The target was a bacterial GIY-YIG domain-containing protein: MVGLVQQQNNYVYIVRCSDQTLYTGWTNHLEKRIEAHNAGKGAKYTKARRPVELVYFETFDNKGDAIKREYQIKQLKRSEKEKLILRKKKI

The starting binder was an antibody Fv: VH: EVQLVESGGGLVQPGRSLRLSCTASGFLFRLYNMDWVRQAPGKGLEWVAEIKVKVNKYHTEYAESVKGRFTISRDDSKSIVYLQMNSLRTEDTALYYCTRVRLIYAGGKYYNPSDVWGKGTTVTVSS VL: DIQMTQSPSSVSASVGDRVTITCRASQSIGLSLNWYQQKPGKAPKLLIYKASTLQSGVPSRFSGSGSGTDFTLTISSLQPEDFASYFCQQTYSDRYTFGGGTKVEME

This is the structural model for those sequences.
């Protein structure tokens, strides 16, 4: 593997669904994952609630940290997820 | 291949304006914050401005030395970041780099290294 | 704005030497410190981020340490390609700042 490994980002993300609910996931291919959600090939939850819009993401330099963070975000109440989305300086 | 290509530099008189462009390719431009960093001849690096991603409402920040005179903007559909430079001064003379900022989350905090740099475009402000 | 004081401003060294460069912040910046290498006529290259995390593709002879206000870049055994200028950068505040740079040159 040559010196292009920095192309391997790990993302934790939140999408807003058509019914205004939020869905949290992780992926190493964020753009393709959002496209999959909107094509009905993402998740059962989002398939029924298309279109979805990316409203938040975090980038990780390793998969383990991304998976832990996804779990943490999934445990948040709706109001806490909305605070993440609205924070001015978090990214 | 990840690439940043700056353009728009040149020789201008003090008080005039210039617009720099940086064309990005080989990566998902809309997922990265973008910075301008300059280097005066024979001098060190000076951060100039940053524009954040759409998810962060395209928020901008500027170095004190350029605030009010320079405007950073981006066009995600074209993968271009711009620097509009007004009221130019001789101390703005520098090589201007466009940089890609990787946003890394760890331990409850964000870290912002410039992991890709262009070759720069030269701006000379002289009478 | 946070001032970054880098020292020394230059160092003369030979291949194989251990080189240490320091960077001091005017206030605590946690781990929000990056190191860059710049060779003459070239754009800077990221070496280390988050104070001690090595960028992919950077040789292991480079290491970073420190937190808060005091940070160190170490080259454990200087190679011919390491003669360059080195810059630290804080990204803790909204307005990023660089250190003044350290030129590592052949003795």
């Amino acid at each position: 593997m040559v010196g292009l490994v920095q192309q391997q980002n790990n993302y934790v993300y939140i999408v807003r669904c058509s019914d205004q609910t939020l869905y949290t996931g992780w992926t190493n291919h964020l753009e393709k994952r959002i496209e999959a959600h909107n094509a009905g090939k993402g998740a059962k939850y989002t398939k029924a609630r298309r279109p979805v819009e990316l409203v938040y993401f975090e980038t990780f330099d390793n998969k383990g940290d991304a998976i832990k963070r996804e779990y943490q975000i999934k445990q948040l109440k709706r109001s806490e997820k909305e605070k993440l989305i609205l924070r001015k300086k978090k990214i | 291949e990840v690439q940043l290509v700056e353009s728009g530099g040149g020789l201008v008189q003090p008080g005039r304006s210039l617009r720099l462009s940086c064309t990005a390719s080989g990566f998902l431009f809309r997922l990265y914050n973008m910075d301008w960093v300059r280097q005066a001849p024979g001098k060190g690096l000076e951060w100039v401005a940053e524009i954040k991603v759409k998810v962060n409402k395209y928020h901008t920040e500027y170095a004190e030395s350029v605030k009010g005179r320079f405007t950073i903007s981006r066009d995600d559909s074209k993968s271009i970041v711009y620097l509009q430079m007004n009221s130019l001064r001789t101390e703005d003379t520098a090589l201007y780099y466009c940089t890609r900022v990787r946003l890394i989350y760890a331990g409850g905090k964000y870290y912002n290294p410039s992991d890709v740099w262009g070759k720069g475009t030269t701006v000379t402000v002289s009478s | 704005d946070i001032q970054m004081t880098q020292s020394p401003s230059s160092v003369s060294a030979s291949v194989g030497d251990r080189v240490t460069i320091t960077c001091r912040a005017s206030q605590s910046i946690g781990l929000s410190l990056n190191w860059y290498q710049q060779k003459p006529g070239k754009a800077p290259k990221l070496l280390i981020y988050k104070a001690s995390t090595l960028q992919s593709g950077v040789p292991s002879r480079f290491s970073g340490s420190g937190s808060g206000t005091d940070f160190t870049l170490t080259i454990s055994s200087l190679q011919p390609e390491d003669f360059a200028s080195y810059f630290c950068q804080q990204t803790y505040s909204d307005r990023y700042t660089f250190g003044g740079g350290t030129k590592v040159e052949m003795e």

The site centred on the target strand from Glu53 to Phe60 and the adjoining Asp61. Around these lay target residues Val5 to Asn9, Tyr11, the helical Leu30 and Glu31, and the C-terminal stretch from Lys88 to Ile91. Binder residues are labelled heavy or light and numbered sequentially along each chain. Nothing was measured: all structures and effects on binding were predicted by a model.

The first trial made heavy Leu103→Tyr/Ile104→Ser in CDR-H3. The leucine's backbone had hydrogen-bonded to target Thr59, while the isoleucine grazed target Thr59 and Asp61. The model expected binding to fall, so the starting design remained the running best. No reliable pose emerged, and neither substitution could be blamed alone.

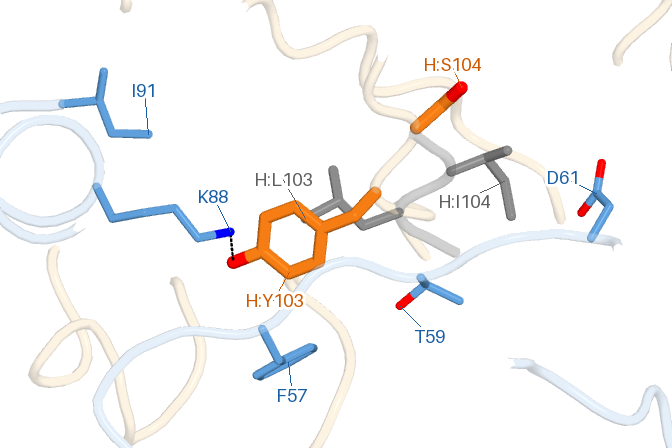
Heavy Leu103→Tyr/Ile104→Ser near target Phe57, Thr59 and Asp61, with old side chains gray, new ones orange and target residues blue. The close-ups each come from a single predicted structure, whose polar contacts are dashed; the text follows the consensus of the predictions, so the two can differ.

Heavy Val55→Tyr changed a CDR-H2 residue that rested against the target strand from Leu54 to Phe57. Per the model, it probably lowered affinity, and valine was retained. The variant could not be placed with confidence; an aromatic ring may have been too bulky so close to the strand.

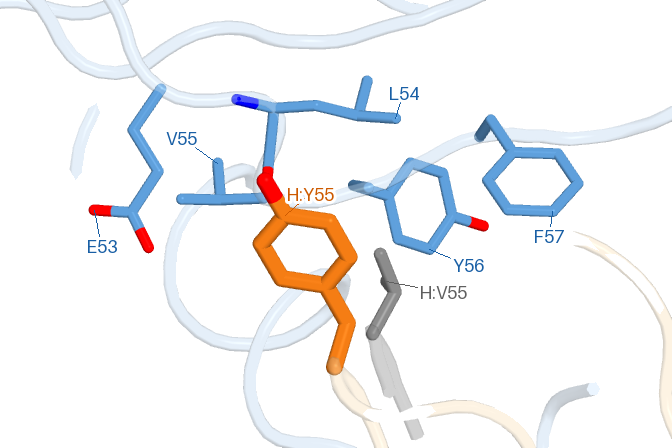
Heavy Val55→Tyr laid onto the earlier design's pose, beside target Glu53 to Phe57.

Heavy Arg30→Thr replaced a CDR-H1 arginine that lay against target Glu31 and formed a salt bridge with it. The target was predicted to be engaged about as well as by the running best, which stood. Threonine made no lasting contact, but heavy Leu103 met target Phe57, and light Gln55 and Ser56 reached target Gln7. Either these compensated or the salt bridge was worth little.

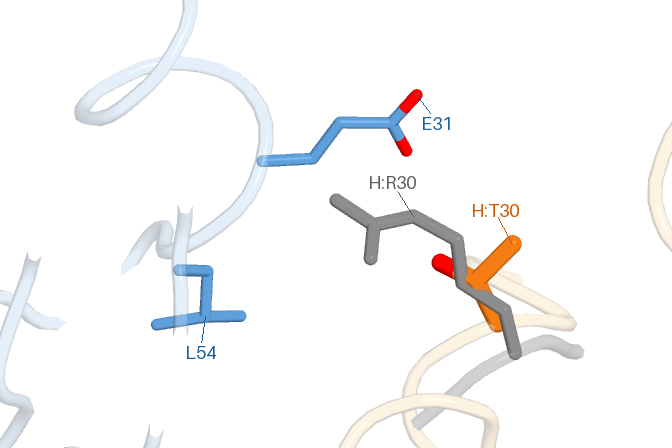
Heavy Arg30→Thr with target Glu31 and Leu54.

The fourth trial made heavy Leu28→Ser/Lys57→Gly. The leucine had leaned on target Glu31, whereas the lysine had no steady partner. The computed outcome was a large improvement, and this variant became the running best. Serine kept the packing on target Glu31 and added a hydrogen bond, while glycine just brushed target Lys89. Heavy Val55 gained contact with target Lys88 and a backbone hydrogen bond to Lys89, although heavy Tyr110 lost its bond to target Glu58. A hydroxyl plausibly suited the carboxylate better than a hydrocarbon did, and glycine may have let CDR-H2 settle, but their contributions were not separated.

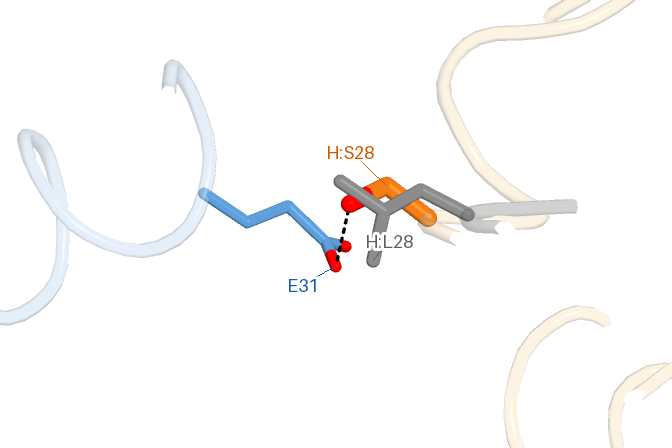
Heavy Leu28→Ser beside target Glu31.

Heavy Leu31→Trp enlarged a side chain nestled among target Tyr11, Leu30 and Phe57. The predicted consequence for complex formation was a large loss, and leucine stayed. Tryptophan reached target Glu31 and Leu54 but left Tyr11. Heavy Ser28 lost its packing, and heavy Val55 its contacts with target Lys88 and Lys89, suggesting that the indole overfilled this hydrophobic patch and disturbed both loops.

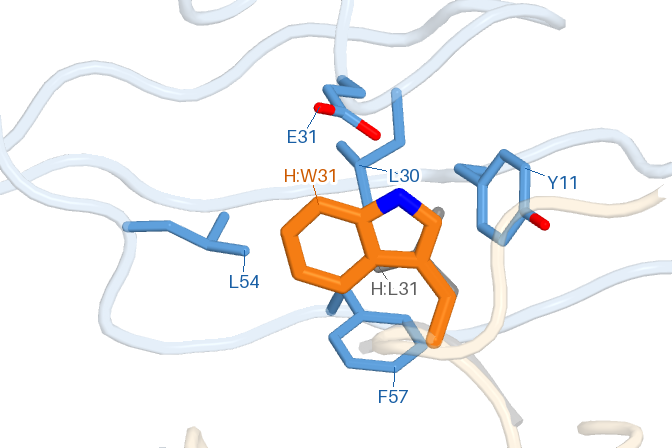
Heavy Leu31→Trp among target Tyr11, Leu30, Glu31, Leu54 and Phe57.

Next came heavy Val55→Phe/Asp115→Phe. The valine had touched target Val55 to Phe57 and Lys88, with a backbone bond to Lys89; the aspartate had no stable contact. The model expected binding to fall sharply, and the pair was dropped. There was no dependable pose to inspect. Crowding at heavy position 55 would agree with the tyrosine result, though the second substitution may also have contributed.

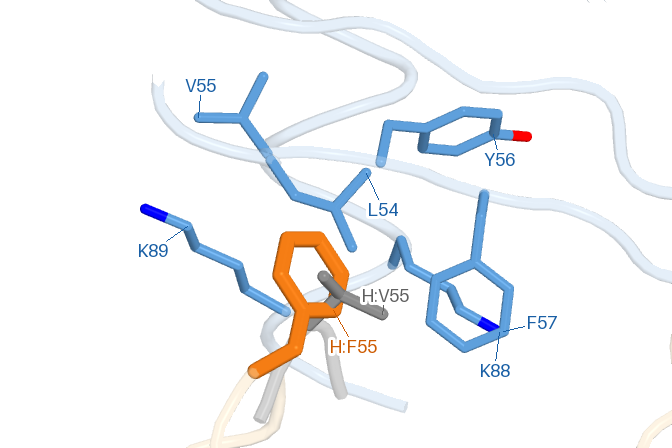
Heavy Val55→Phe with target Leu54 to Phe57, Lys88 and Lys89.

Heavy Tyr105→Leu altered a CDR-H3 residue that contacted target Phe60 and paired backbone to backbone with Thr59. Per the model, it probably boosted affinity, and it was carried forward. Leucine preserved both interactions and also lay against target Glu58. The smaller aliphatic side chain perhaps fitted more easily along the strand.

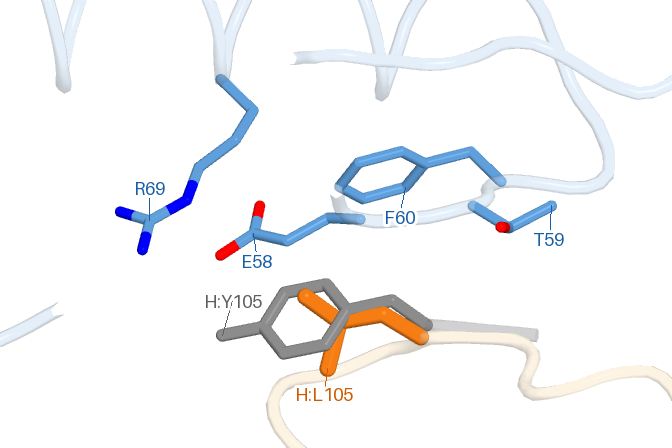
Heavy Tyr105→Leu beside target Glu58, Thr59, Phe60 and Arg69.

Heavy Gly57→Tyr put a ring where glycine had only skimmed target Lys89. In the model, the target was engaged about as well as by the running best, so glycine remained. Tyrosine hydrogen-bonded to the backbone of target Ile85 and touched Leu86, but the pose shifted, parting heavy Lys52 from target Ile91 and heavy Val55 from target Lys88. Gains and losses apparently cancelled.

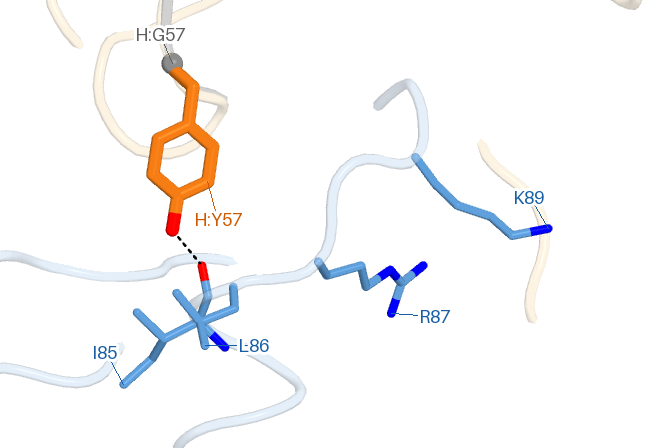
Heavy Gly57→Tyr near target Ile85, Leu86, Arg87 and Lys89.

Heavy Tyr110→Asp exchanged a CDR-H3 ring resting on target Ile91 for a short acid. The computed outcome was essentially no change, and tyrosine was kept. Aspartate scarcely reached target Lys88, so the opposite charges probably offered little. Heavy Lys52 lost target Ile91 and heavy Lys54 its salt bridge to target Glu53, perhaps offset by new contacts from heavy His59 and Leu103.

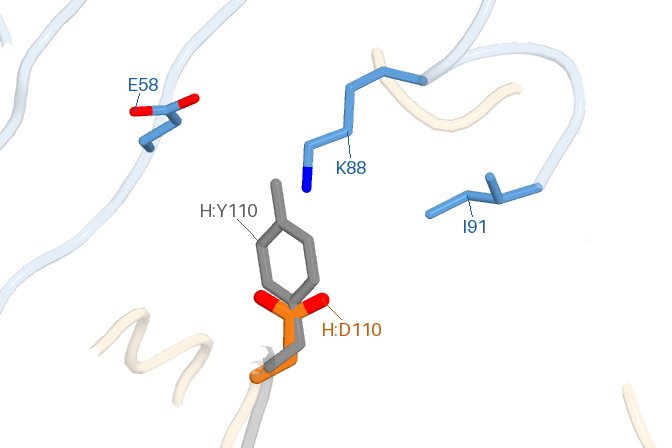
Heavy Tyr110→Asp with target Glu58, Lys88 and Ile91.

Heavy Lys52→Leu replaced a CDR-H2 lysine that touched target Ile91 and hydrogen-bonded to its backbone. It made little predicted difference to complex formation and was not adopted. Leucine only grazed target Lys88 to Lys90. Heavy Lys54, Val55 and Asn56 lost contacts while heavy Leu31, His59 and Leu103 gained others, suggesting that the interface could rearrange at little cost.

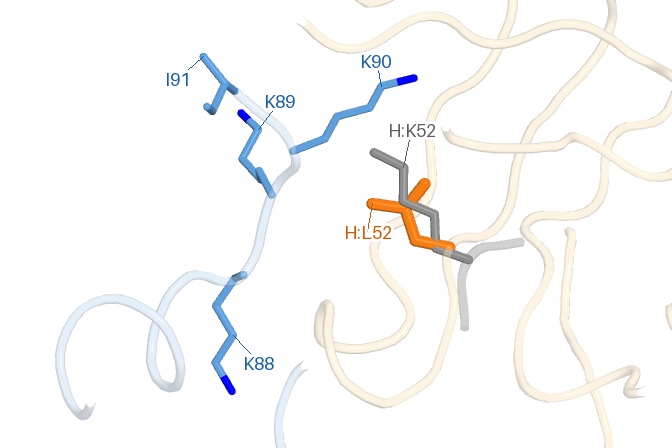
Heavy Lys52→Leu beside target Lys88 to Ile91.

Heavy Arg30→Lys conserved the charge of the residue salt-bridged to target Glu31. The model expected binding to hold, and the running best was unchanged. Lysine hardly met the glutamate, which again implied a dispensable bridge.

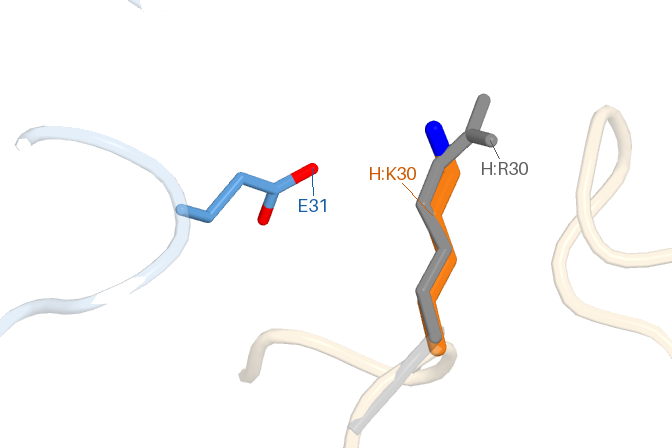
Heavy Arg30→Lys near target Glu31.

Heavy Arg30→Tyr replaced the same salt-bridging arginine with a neutral ring. Per the model, it probably left affinity much as it was, and arginine stayed. Tyrosine lay against target Glu31. The similar results for threonine, lysine and tyrosine suggested that neither charge nor size mattered much here.

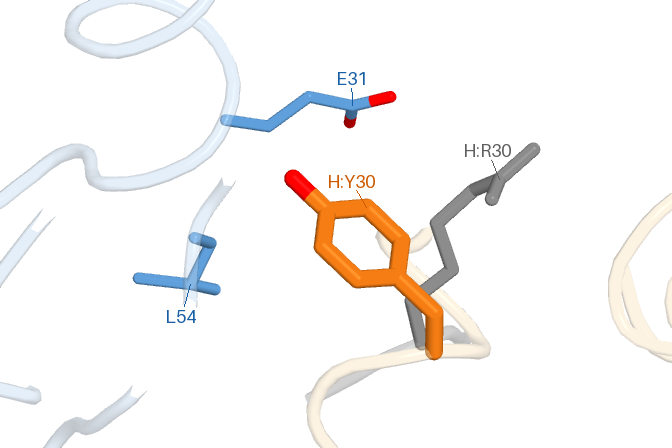
Heavy Arg30→Tyr with target Glu31 and Leu54.

Heavy Tyr32→Phe/Val55→Gly changed a tyrosine hydrogen-bonded to target Asn9 and the valine lying on target Val55 to Phe57 and Lys88. With both in place, modelled engagement was far worse than for the running best, and neither was kept. Phenylalanine merely brushed target Asn9 and Tyr11, and glycine target Lys88 and Lys89. Heavy Val53 also left target Phe57, and heavy Lys54 lost its bridge to target Glu53. The missing hydroxyl, a loosened CDR-H2, or both could have been responsible.

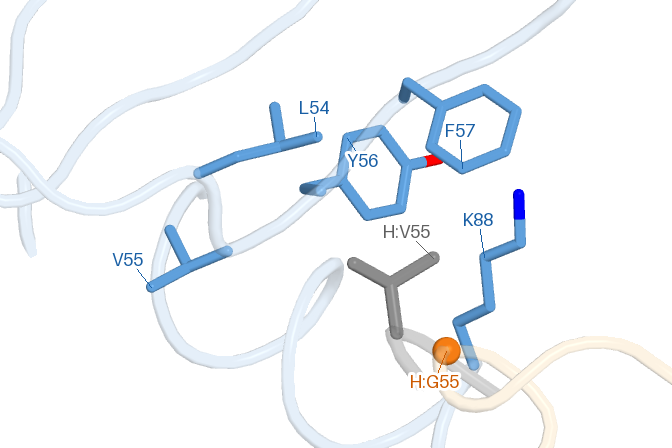
Heavy Val55→Gly beside target Leu54 to Phe57 and Lys88.

Heavy Leu103→Ser shortened a residue then in only marginal contact with target Thr59 and Lys88. The predicted outcome was an improvement, giving a new running best. Serine itself hardly touched target Thr59, so its own contacts did not explain the gain. Elsewhere, heavy Leu31 met target Glu31, heavy His59 met target Ile91, and heavy Tyr110 hydrogen-bonded to target Lys88. Removing bulk may have helped the loops seat.

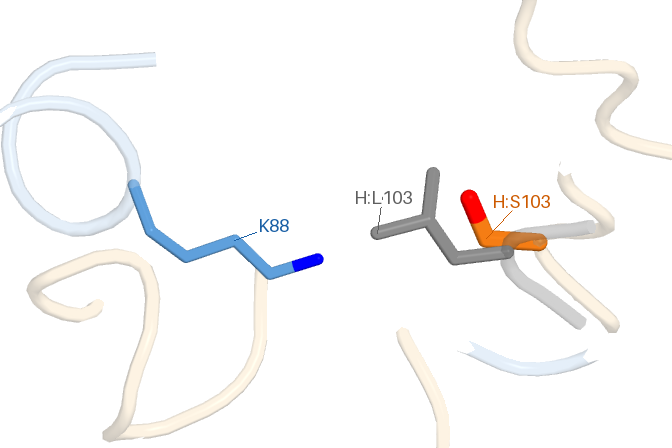
Heavy Leu103→Ser with target Lys88.

Heavy Val55→Gln placed an amide where valine had contacted target Val55 to Phe57 and Lys88 and shared a backbone bond with Lys89. The computed consequence for complex formation was negligible, and valine remained. Glutamine lay along target Leu54 to Phe57 and hydrogen-bonded to the Leu54 backbone. Its flexible chain probably preserved packing without a ring's bulk.

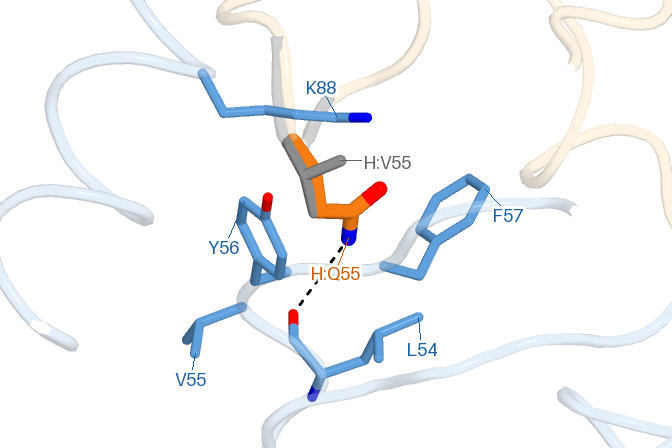
Heavy Val55→Gln near target Leu54 to Phe57 and Lys88.

The best design overall carried heavy Leu28→Ser/Lys57→Gly/Leu103→Ser/Tyr105→Leu and was predicted to bind far better than the start: VH: EVQLVESGGGLVQPGRSLRLSCTASGFSFRLYNMDWVRQAPGKGLEWVAEIKVKVNGYHTEYAESVKGRFTISRDDSKSIVYLQMNSLRTEDTALYYCTRVRSILAGGKYYNPSDVWGKGTTVTVSS VL: DIQMTQSPSSVSASVGDRVTITCRASQSIGLSLNWYQQKPGKAPKLLIYKASTLQSGVPSRFSGSGSGTDFTLTISSLQPEDFASYFCQQTYSDRYTFGGGTKVEME

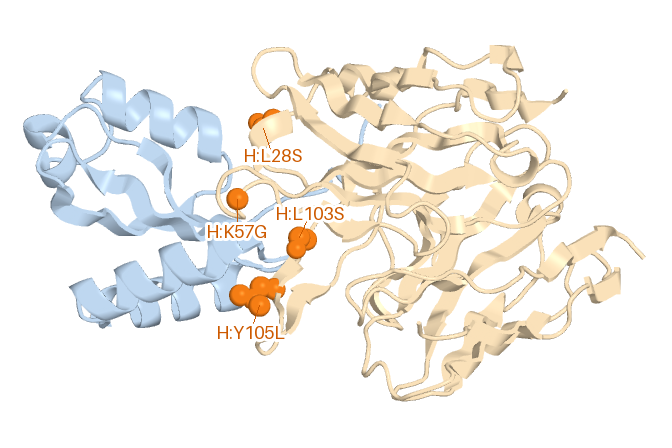
The whole final complex, with the target pale blue, the binder pale orange and side chains differing from the start as orange spheres.

The predictions favored moderately sized side chains along the target strand: heavy Leu31 and Val53 at target Phe57, valine or glutamine at heavy 55, and heavy Leu105 at target Glu58 and Phe60, its backbone paired with Thr59. Polar partners surrounded this core, with heavy Tyr32 and Arg102 at target Asn9, heavy Asn56 and His59 at the target's C-terminal backbone, and light Tyr49 and Lys50 at target Asp61, although none was tested alone. Small residues were favored too, namely heavy Ser103 and, as a pair, heavy Ser28 and Gly57.

Heavy positions 30, 52, 57 and 110 tolerated the single substitutions tried. The predictions disfavored tryptophan at heavy 31, an aromatic ring at heavy 55, and the heavy pairs Tyr32→Phe/Val55→Gly and Leu103→Tyr/Ile104→Ser. Overall, they favored a close fit against the strand over added bulk.